Engineer: A binder for this site on prefoldin subunit 2 faces a mixed surface: it has to cover nonpolar side chains on helices and strands while leaving nearby charges with water or a partner.

The target sequence is: MPEIEKKSELNLSQQYNLYKHSLQQLAQKIGDLEVESNEHTLVIETLTNHPSERKCFRMIGGVLVEKSVKEVIPFLKTNQEGLKSTIEQLLRQYKSEEEQFNKWQKDNNVKIVQ

The starting binder, a nanobody, is: ELQLVESGGGLVQAGGSLTVSCAASGFTISSYTMGWSRQAPGKERELVAYITSGGIINYEDTVKGRFTISRDNAKNTLYLQMNSLKPEDTAMYYCARLSREWPVPLYWGQGTQVTVSG

Computed backbone of the complex, before any changes:
């Protein structure tokens, strides 16, 4: 087989793996943010269910910083909205890259053999 | 899979001592804030002690000076040594993994019963 044709097939394999890796990294990041968002939900629910304005401590690095539940709930809700917005952006990016990957596979007649 | 399994509960007389333990699997306890919550009959579950990943320890005022939280990272095990026990310490004791930045339990085991008589 011509050396040029073998390099072209290797380039397709390399590009396939790059698409796959990028999609895997996006999926992992989305999953990590979803876990963080779910933890925000649990913390908010717990703090809301203890309406005695209980003191609580934010655990930052090697220190504990005293906060009130009244201060903390709006802070967590704002953070969670940012997490959800970022998740939405990453989901759109994932879908766009997935569509690009599917089109690239079709255009290059790539067939996945396992 | 995350699992927390408490043990060592039992019946003890007022003024006595008891140590409860929590074997953790599915994660490394030294990477998280770990704690003990308790729930007395008819009451809300309350966090009584925690230790951060960096080793900072906090106690609820009602147990301060009597209870000692510790961990053995090699055994992936959390402990609560309870001294000078009072009848009001009677509760189901739960090992907990807390949120990263807030002293809020997110995951619990099934608990171990501590009953203080007298």
């Amino acid at each position: 087989m011509p050396e040029i044709e073998k390099k072209s097939e290797l380039n397709l394999s390399q590009q396939y793996n790059l698409y796959k890796h990028s999609l895997q990294q996006l999926a992992q990041k989305i999953g990590d943010l979803e876990v963080e968002s779910n933890e925000h939900t649990l913390v908010i629910e717990t703090l809301t269910n203890h309406p005695s304005e209980r003191k609580c401590f934010r655990m930052i690095g090697g220190v504990l910083v005293e906060k009130s539940v009244k201060e903390v709930i709006p802070f967590l809700k704002t953070n969670q909205e940012g997490l959800k917005s970022t998740i939405e952006q990453l989901l759109r990016q994932y879908k766009s890259e997935e569509e690009q990957f599917n089109k690239w596979q079709k255009d290059n007649n790539v067939k996945i053999v396992q | 899979e995350l699992q927390l399994v408490e043990s060592g509960g039992g019946l003890v007389q007022a003024g006595g001592s008891l140590t409860v333990s929590c074997a953790a699997s599915g994660f490394t306890i030294s990477s998280y804030t770990m704690g003990w919550s308790r729930q007395a009959p008819g009451k809300e579950r309350e966090l009584v002690a925690y230790i951060t990943s960096g080793g900072i320890i906090n106690y609820e005022d009602t147990v301060k000076g009597r209870f000692t939280i510790s961990r053995d990272n090699a055994k992936n095990t959390l402990y609560l040594q309870m001294n000078s026990l009072k009848p009001e310490d009677t509760a189901m004791y739960y090992c907990a993994r807390l949120s990263r930045e807030w002293p809020v339990p997110l995951y619990w085991g099934q608990g171990t019963q501590v009953t203080v008589s007298g």

What do we have to go on?

Analyst: Both the structures and the effects on binding are computed, not measured. Numbering runs sequentially along each chain, with no antibody scheme. Each trial is built on, and compared with, the best design so far, called the reference. The starting nanobody has no reliably predicted position on the target, so its contacts are unknown.

Engineer: What is your best estimate for R97->H, in the binder's CDR3 loop: does it strengthen, weaken or preserve binding?

Analyst: It weakens binding, by this estimate. A long, positive side chain becomes a shorter, mostly neutral ring. Neither version docks convincingly, so I cannot point to a lost interaction.

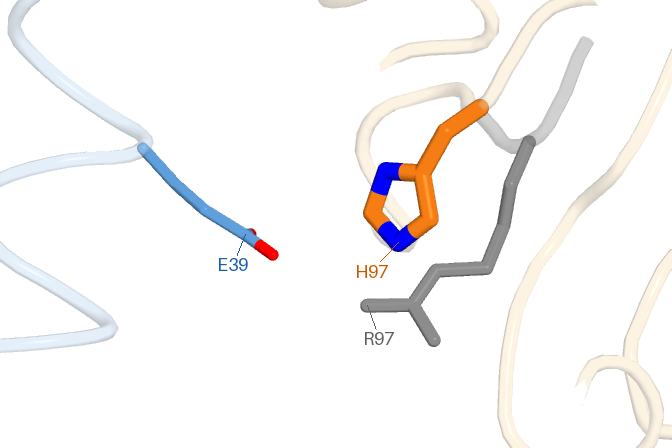
Binder mutation R97->H is shown with target E39, with the old side chain gray, the new one orange and the target residue blue. Here and below, any dashes link polar atoms that lie close in one sampled model; the text counts only contacts that most of the models share.

Engineer: Does I56->R/S99->N/W102->P, spanning CDR2 and CDR3, retain less affinity than the reference?

Analyst: Yes, it is predicted to retain less. The mutations add a charge, enlarge a polar side chain and swap a broad aromatic ring for backbone-restricting proline. With placement uncertain before and after, any of them could be responsible.

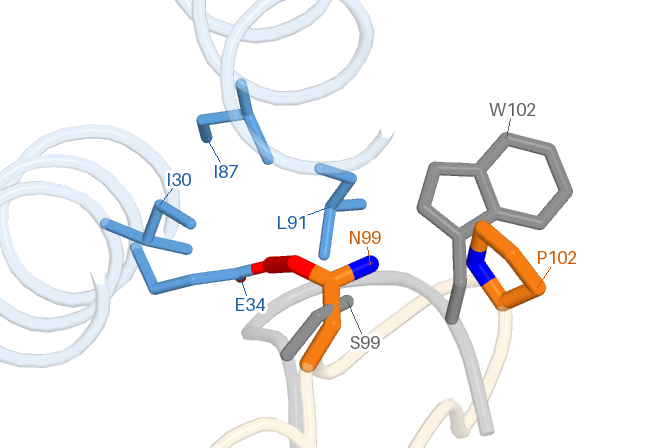
W102->P and S99->N are shown with target I30, E34, I87 and L91, the old binder laid onto the new pose.

Engineer: Classify P105->L, in CDR3: enhancing, neutral or detrimental?

Analyst: Detrimental to predicted affinity. Leucine offers more nonpolar surface but frees the backbone. The proline may help shape the loop, though there are no dependable contacts to support that.

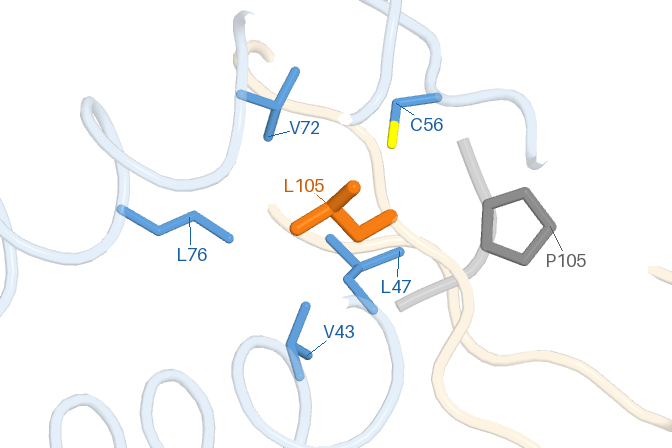
P105->L is shown with target V43, L47, C56, V72 and L76, the old binder superimposed on the new pose.

Engineer: Would T52->L/R100->I/V104->Y help or hurt the interaction?

Analyst: Hurt, according to the prediction. CDR2 loses a hydroxyl, while CDR3 loses a charge and gains a bulky ring. The extra nonpolar surface leaves the binding geometry unresolved, and the individual effects cannot be separated.

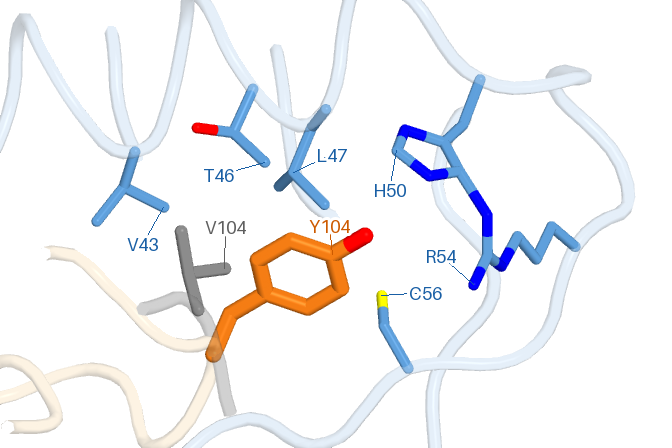
V104->Y is shown with target V43, T46, L47, H50, R54 and C56.

Engineer: Is the interaction likely to be reinforced by I56->N, in CDR2?

Analyst: No, it is predicted to stay about as it is. A polar amide replaces a branched hydrocarbon, and neither has an identifiable target partner. The starting design remains the reference.

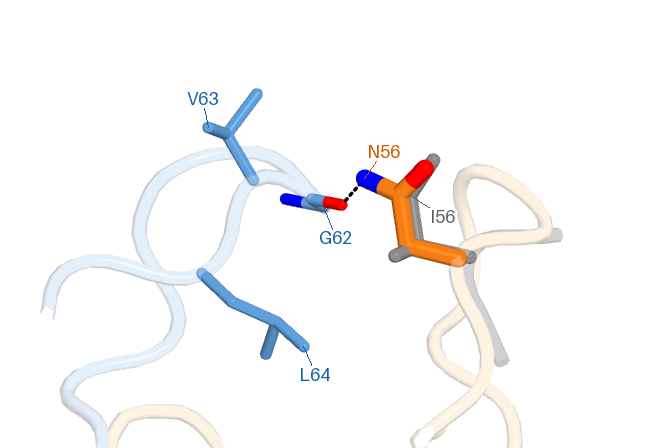
I56->N is shown with target G62, V63 and L64.

Engineer: Describe how N58->L/R97->S/P103->R binds compared with the reference.

Analyst: It is expected to bind more weakly. CDR2 becomes more hydrophobic, and CDR3 loses an arginine at one position while gaining another in place of proline. The complex is too uncertain to show which change matters.

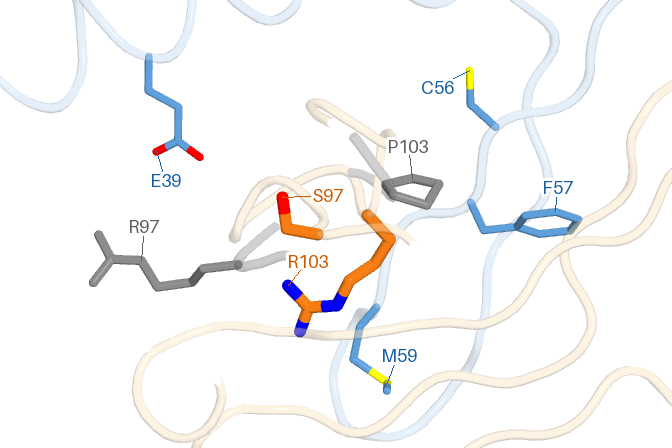
P103->R and R97->S are shown with target E39, C56, F57 and M59.

Engineer: Would you estimate that I56->L strengthens, weakens or preserves binding?

Analyst: It roughly preserves it, by this estimate, and is not carried forward. Leucine keeps the size and moves the branch point, again with no trustworthy contacts. Since asparagine is tolerated too, the starting design seems to depend little on this isoleucine.

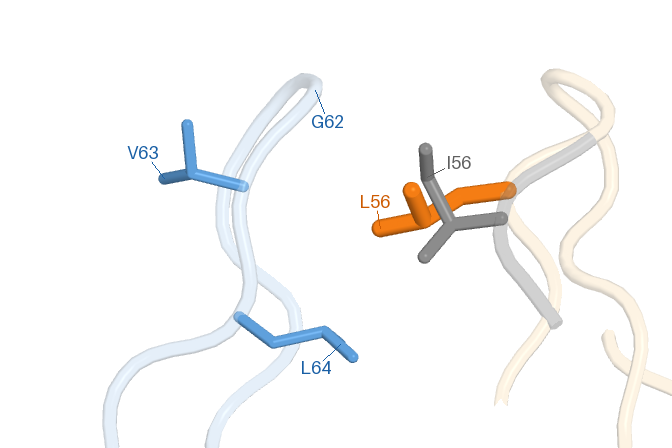
I56->L is shown with target G62, V63 and L64.

Engineer: Does E101->G, in CDR3, leave less affinity than the reference has?

Analyst: Yes, it leaves less predicted affinity. Glycine removes the negative side chain and loosens the backbone. Either could matter, and without a settled pose I cannot tell them apart.

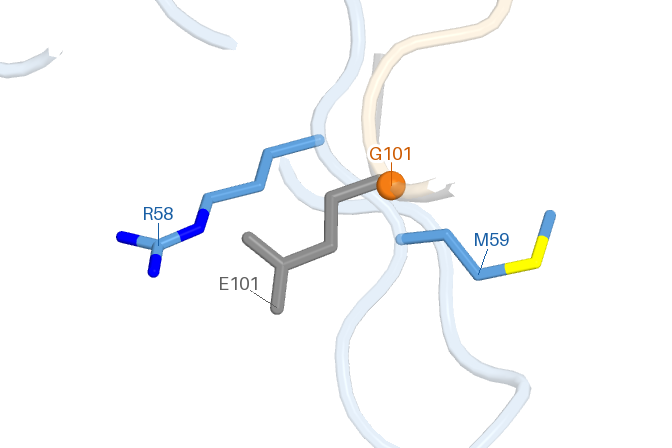
E101->G is shown with target R58 and M59.

Engineer: How would you classify R100->K/E101->G/P103->R, all in CDR3?

Analyst: Detrimental, as modelled. The loop becomes more positive and probably more flexible, and its contacts remain unclear. E101->G is unfavorable alone, and the accompanying mutations do not rescue it.

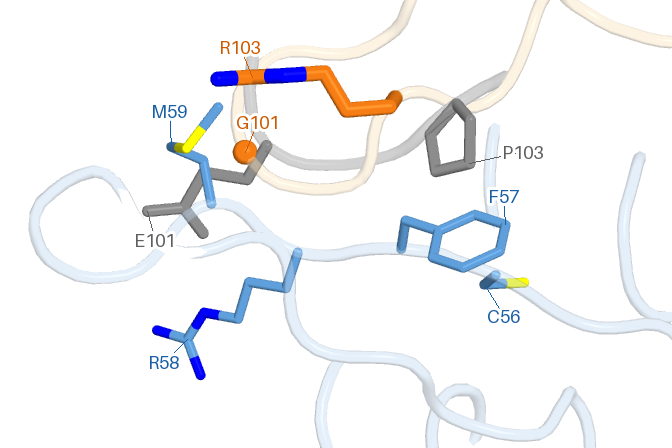
E101->G and P103->R are shown with target C56, F57, R58 and M59.

Engineer: Would Y50->L/R97->N/V104->T help or hurt?

Analyst: Neither, really: predicted binding is about the same, so the reference stays. CDR2 loses an aromatic ring, while CDR3 loses a charge and trades a methyl for a hydroxyl. These could be harmless changes or offsetting ones, and no reliable interface emerges to decide it.

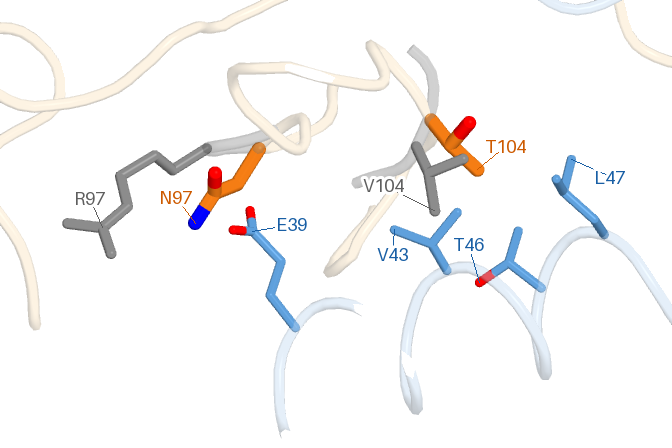
V104->T and R97->N are shown with target E39, V43, T46 and L47.

Engineer: Is L106->Y, near the end of CDR3, likely to reinforce the interaction?

Analyst: No, the prediction is that it undermines it. Tyrosine is larger, flatter and more polar than leucine and may fit less well, but that is an inference from chemistry, with neither version firmly placed.

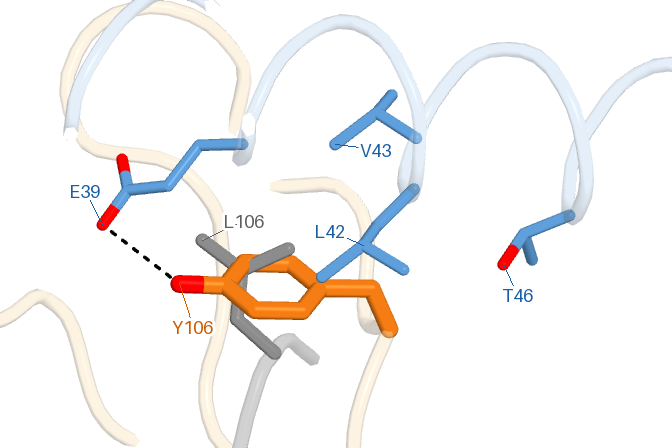
L106->Y is shown with target E39, L42, V43 and T46.

Engineer: How does the E101->S variant bind compared with the reference?

Analyst: More weakly, as computed. Its contacts are undetermined, but serine and glycine both lose ground here. That suggests the glutamate's charge or reach matters, beyond any flexibility that glycine adds.

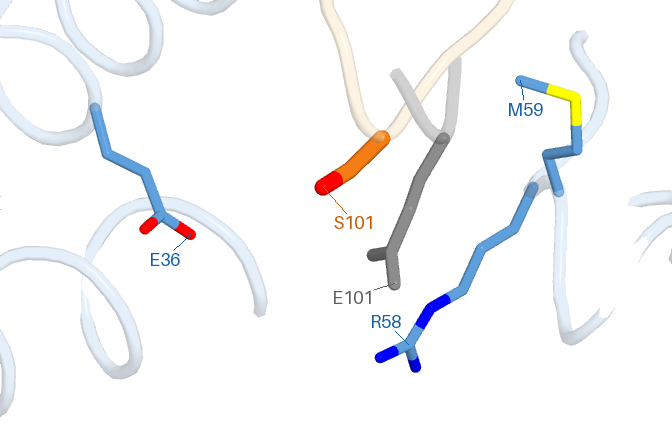
E101->S is shown with target E36, R58 and M59.

Engineer: What is your estimate for P103->Y, in CDR3: stronger, weaker or unchanged binding?

Analyst: Stronger, by this estimate, and it becomes the reference. Where the proline version has no clear placement, this one settles onto the target. Binder Y103 packs against target F57 and L64, and its backbone hydrogen-bonds to the backbone of F57, which lies in a strand.

Proline lacks a backbone NH and is poorly suited to pairing with a strand, so replacing it may let the loop lie alongside. The side chain may count too: the variants with arginine here fare worse, although they also carry other mutations.

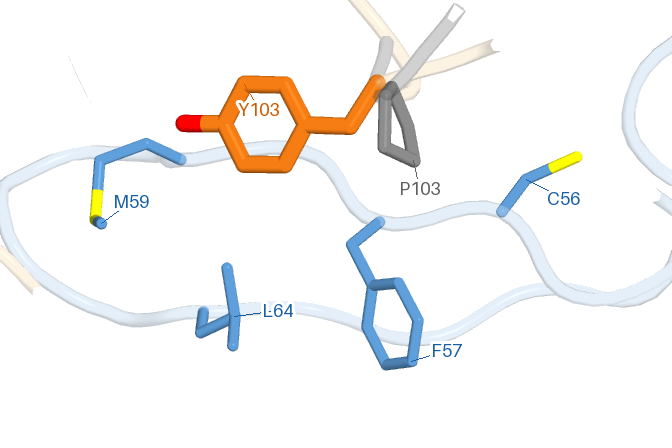
P103->Y is shown with target C56, F57, M59 and L64.

Engineer: Does I56->R/E101->G/Y103->R retain less affinity than this new reference?

Analyst: Yes, it is predicted to retain less. In the reference, binder I56 rests against target M59, binder E101 forms a salt bridge with target R58, and binder Y103 covers target F57 and L64. With the mutations, the nanobody no longer docks reliably.

Removing the partner of a target arginine while bringing positive charges to nonpolar side chains is plausibly a poor match, though no single mutation can be blamed. The salt bridge also offers a possible reason for the earlier losses at binder position 101.

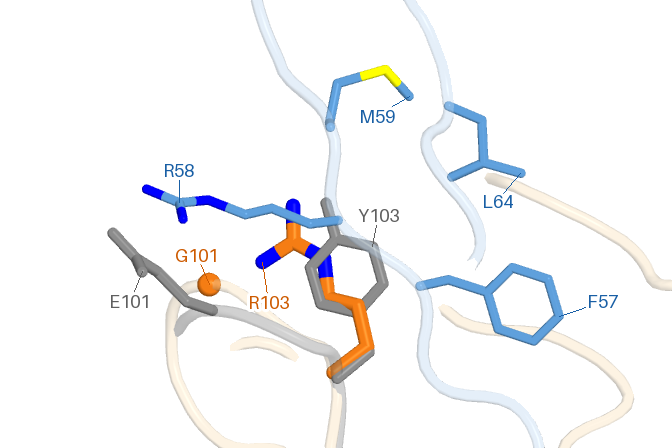
Y103->R and E101->G are shown with target F57, R58, M59 and L64.

Engineer: Is P105->H enhancing, neutral or detrimental?

Analyst: Detrimental in the prediction, so the P103->Y design stays the reference. Binder P105 only grazes target T46, yet with histidine the whole placement becomes uncertain. So slight a contact hardly explains that. Since leucine is also unfavorable here, I infer that this proline helps hold CDR3 in shape.

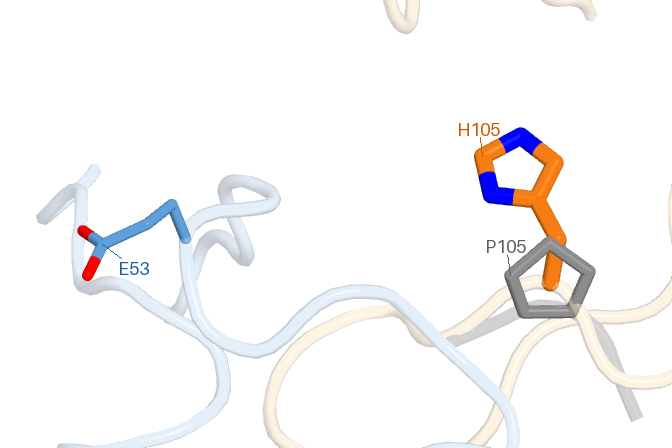
P105->H is shown with target E53.

Engineer: Would G54->D/I56->N/Y103->V, across CDR2 and CDR3, help or hurt?

Analyst: Help, and by a large predicted margin, so all three mutations are carried forward. In CDR2, position 54 has no consistent target contact as either glycine or aspartate. Position 56 gives up its packing against target M59, and the asparagine just brushes target G62. In CDR3, V103 keeps the backbone hydrogen bond and packing with target F57, but its side chain now meets target M59 in place of L64.

The interface also shifts elsewhere. Binder T33 gains packing against target M59, binder E44 a salt bridge with target R54, and binder S99 a hydrogen bond to target E39. Binder W102 loses its backbone hydrogen bond with target F57.

Valine is compact and favors an extended backbone, so it may let the nanobody seat differently along the strand. Still, no variant isolates it or G54->D, and I56->N is known to be about neutral only in the starting design. The gain belongs to the combination.

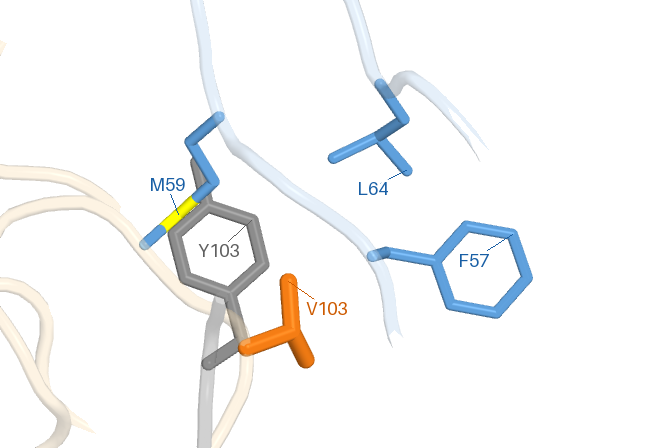
Y103->V is shown with target F57, M59 and L64.

Engineer: Which design comes out best overall?

Analyst: The one that differs from the start by G54->D/I56->N/P103->V. Its predicted binding is far better than the starting design's, though confidence in the modelled interface is only moderate.

Its sequence is: ELQLVESGGGLVQAGGSLTVSCAASGFTISSYTMGWSRQAPGKERELVAYITSDGNINYEDTVKGRFTISRDNAKNTLYLQMNSLKPEDTAMYYCARLSREWVVPLYWGQGTQVTVSG

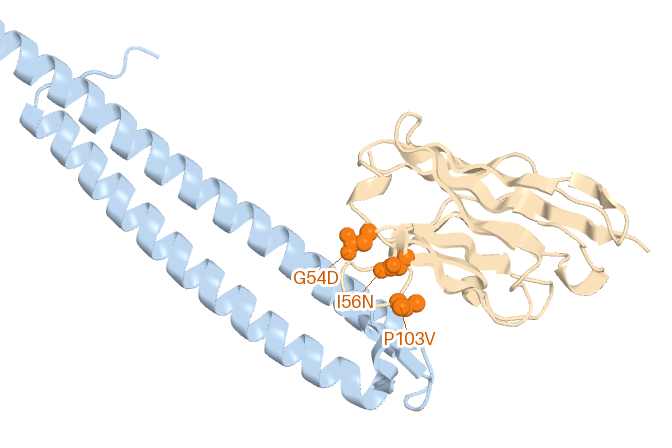
The whole final complex is shown with the target pale blue, the binder pale orange and the side chains that differ from the start as orange spheres.

Engineer: What does this target want from a binder?

Analyst: The predictions favor a CDR3 that pairs with the target's strand and spreads nonpolar side chains over the neighboring helices. Binder E101 and V103 make the backbone hydrogen bonds, to target M59 and F57 respectively. Position 103 does best with valine in the final combination, and tyrosine also improves on proline.

The large aromatic W102 lies against target C56, F57, R58, V72, F75 and L76. Aliphatic side chains follow: binder V104 meets target V43, T46 and L47, and binder L106 meets target E39, L42 and V43. Binder Y107 adds packing against target L42, as does T33, in CDR1, against target M59.

The modelled interface also gives the target's charges partners. Binder E101 and framework E44 supply acids for target R58 and R54, while binder S99 and the backbone of R100 hydrogen-bond to target E39. Many of these roles rest on the predicted structure, without a single mutation to test them.

The predictions argue against trimming binder E101 to glycine or serine, replacing P105 with leucine or histidine, enlarging L106 to tyrosine, or putting histidine at 97. Arginine at 103 and proline at 102 are suspect, but appear only in combinations. Above all, they favor judging each proline in its own setting: replacing the one that faces the target's strand, and keeping the one that appears to shape the loop.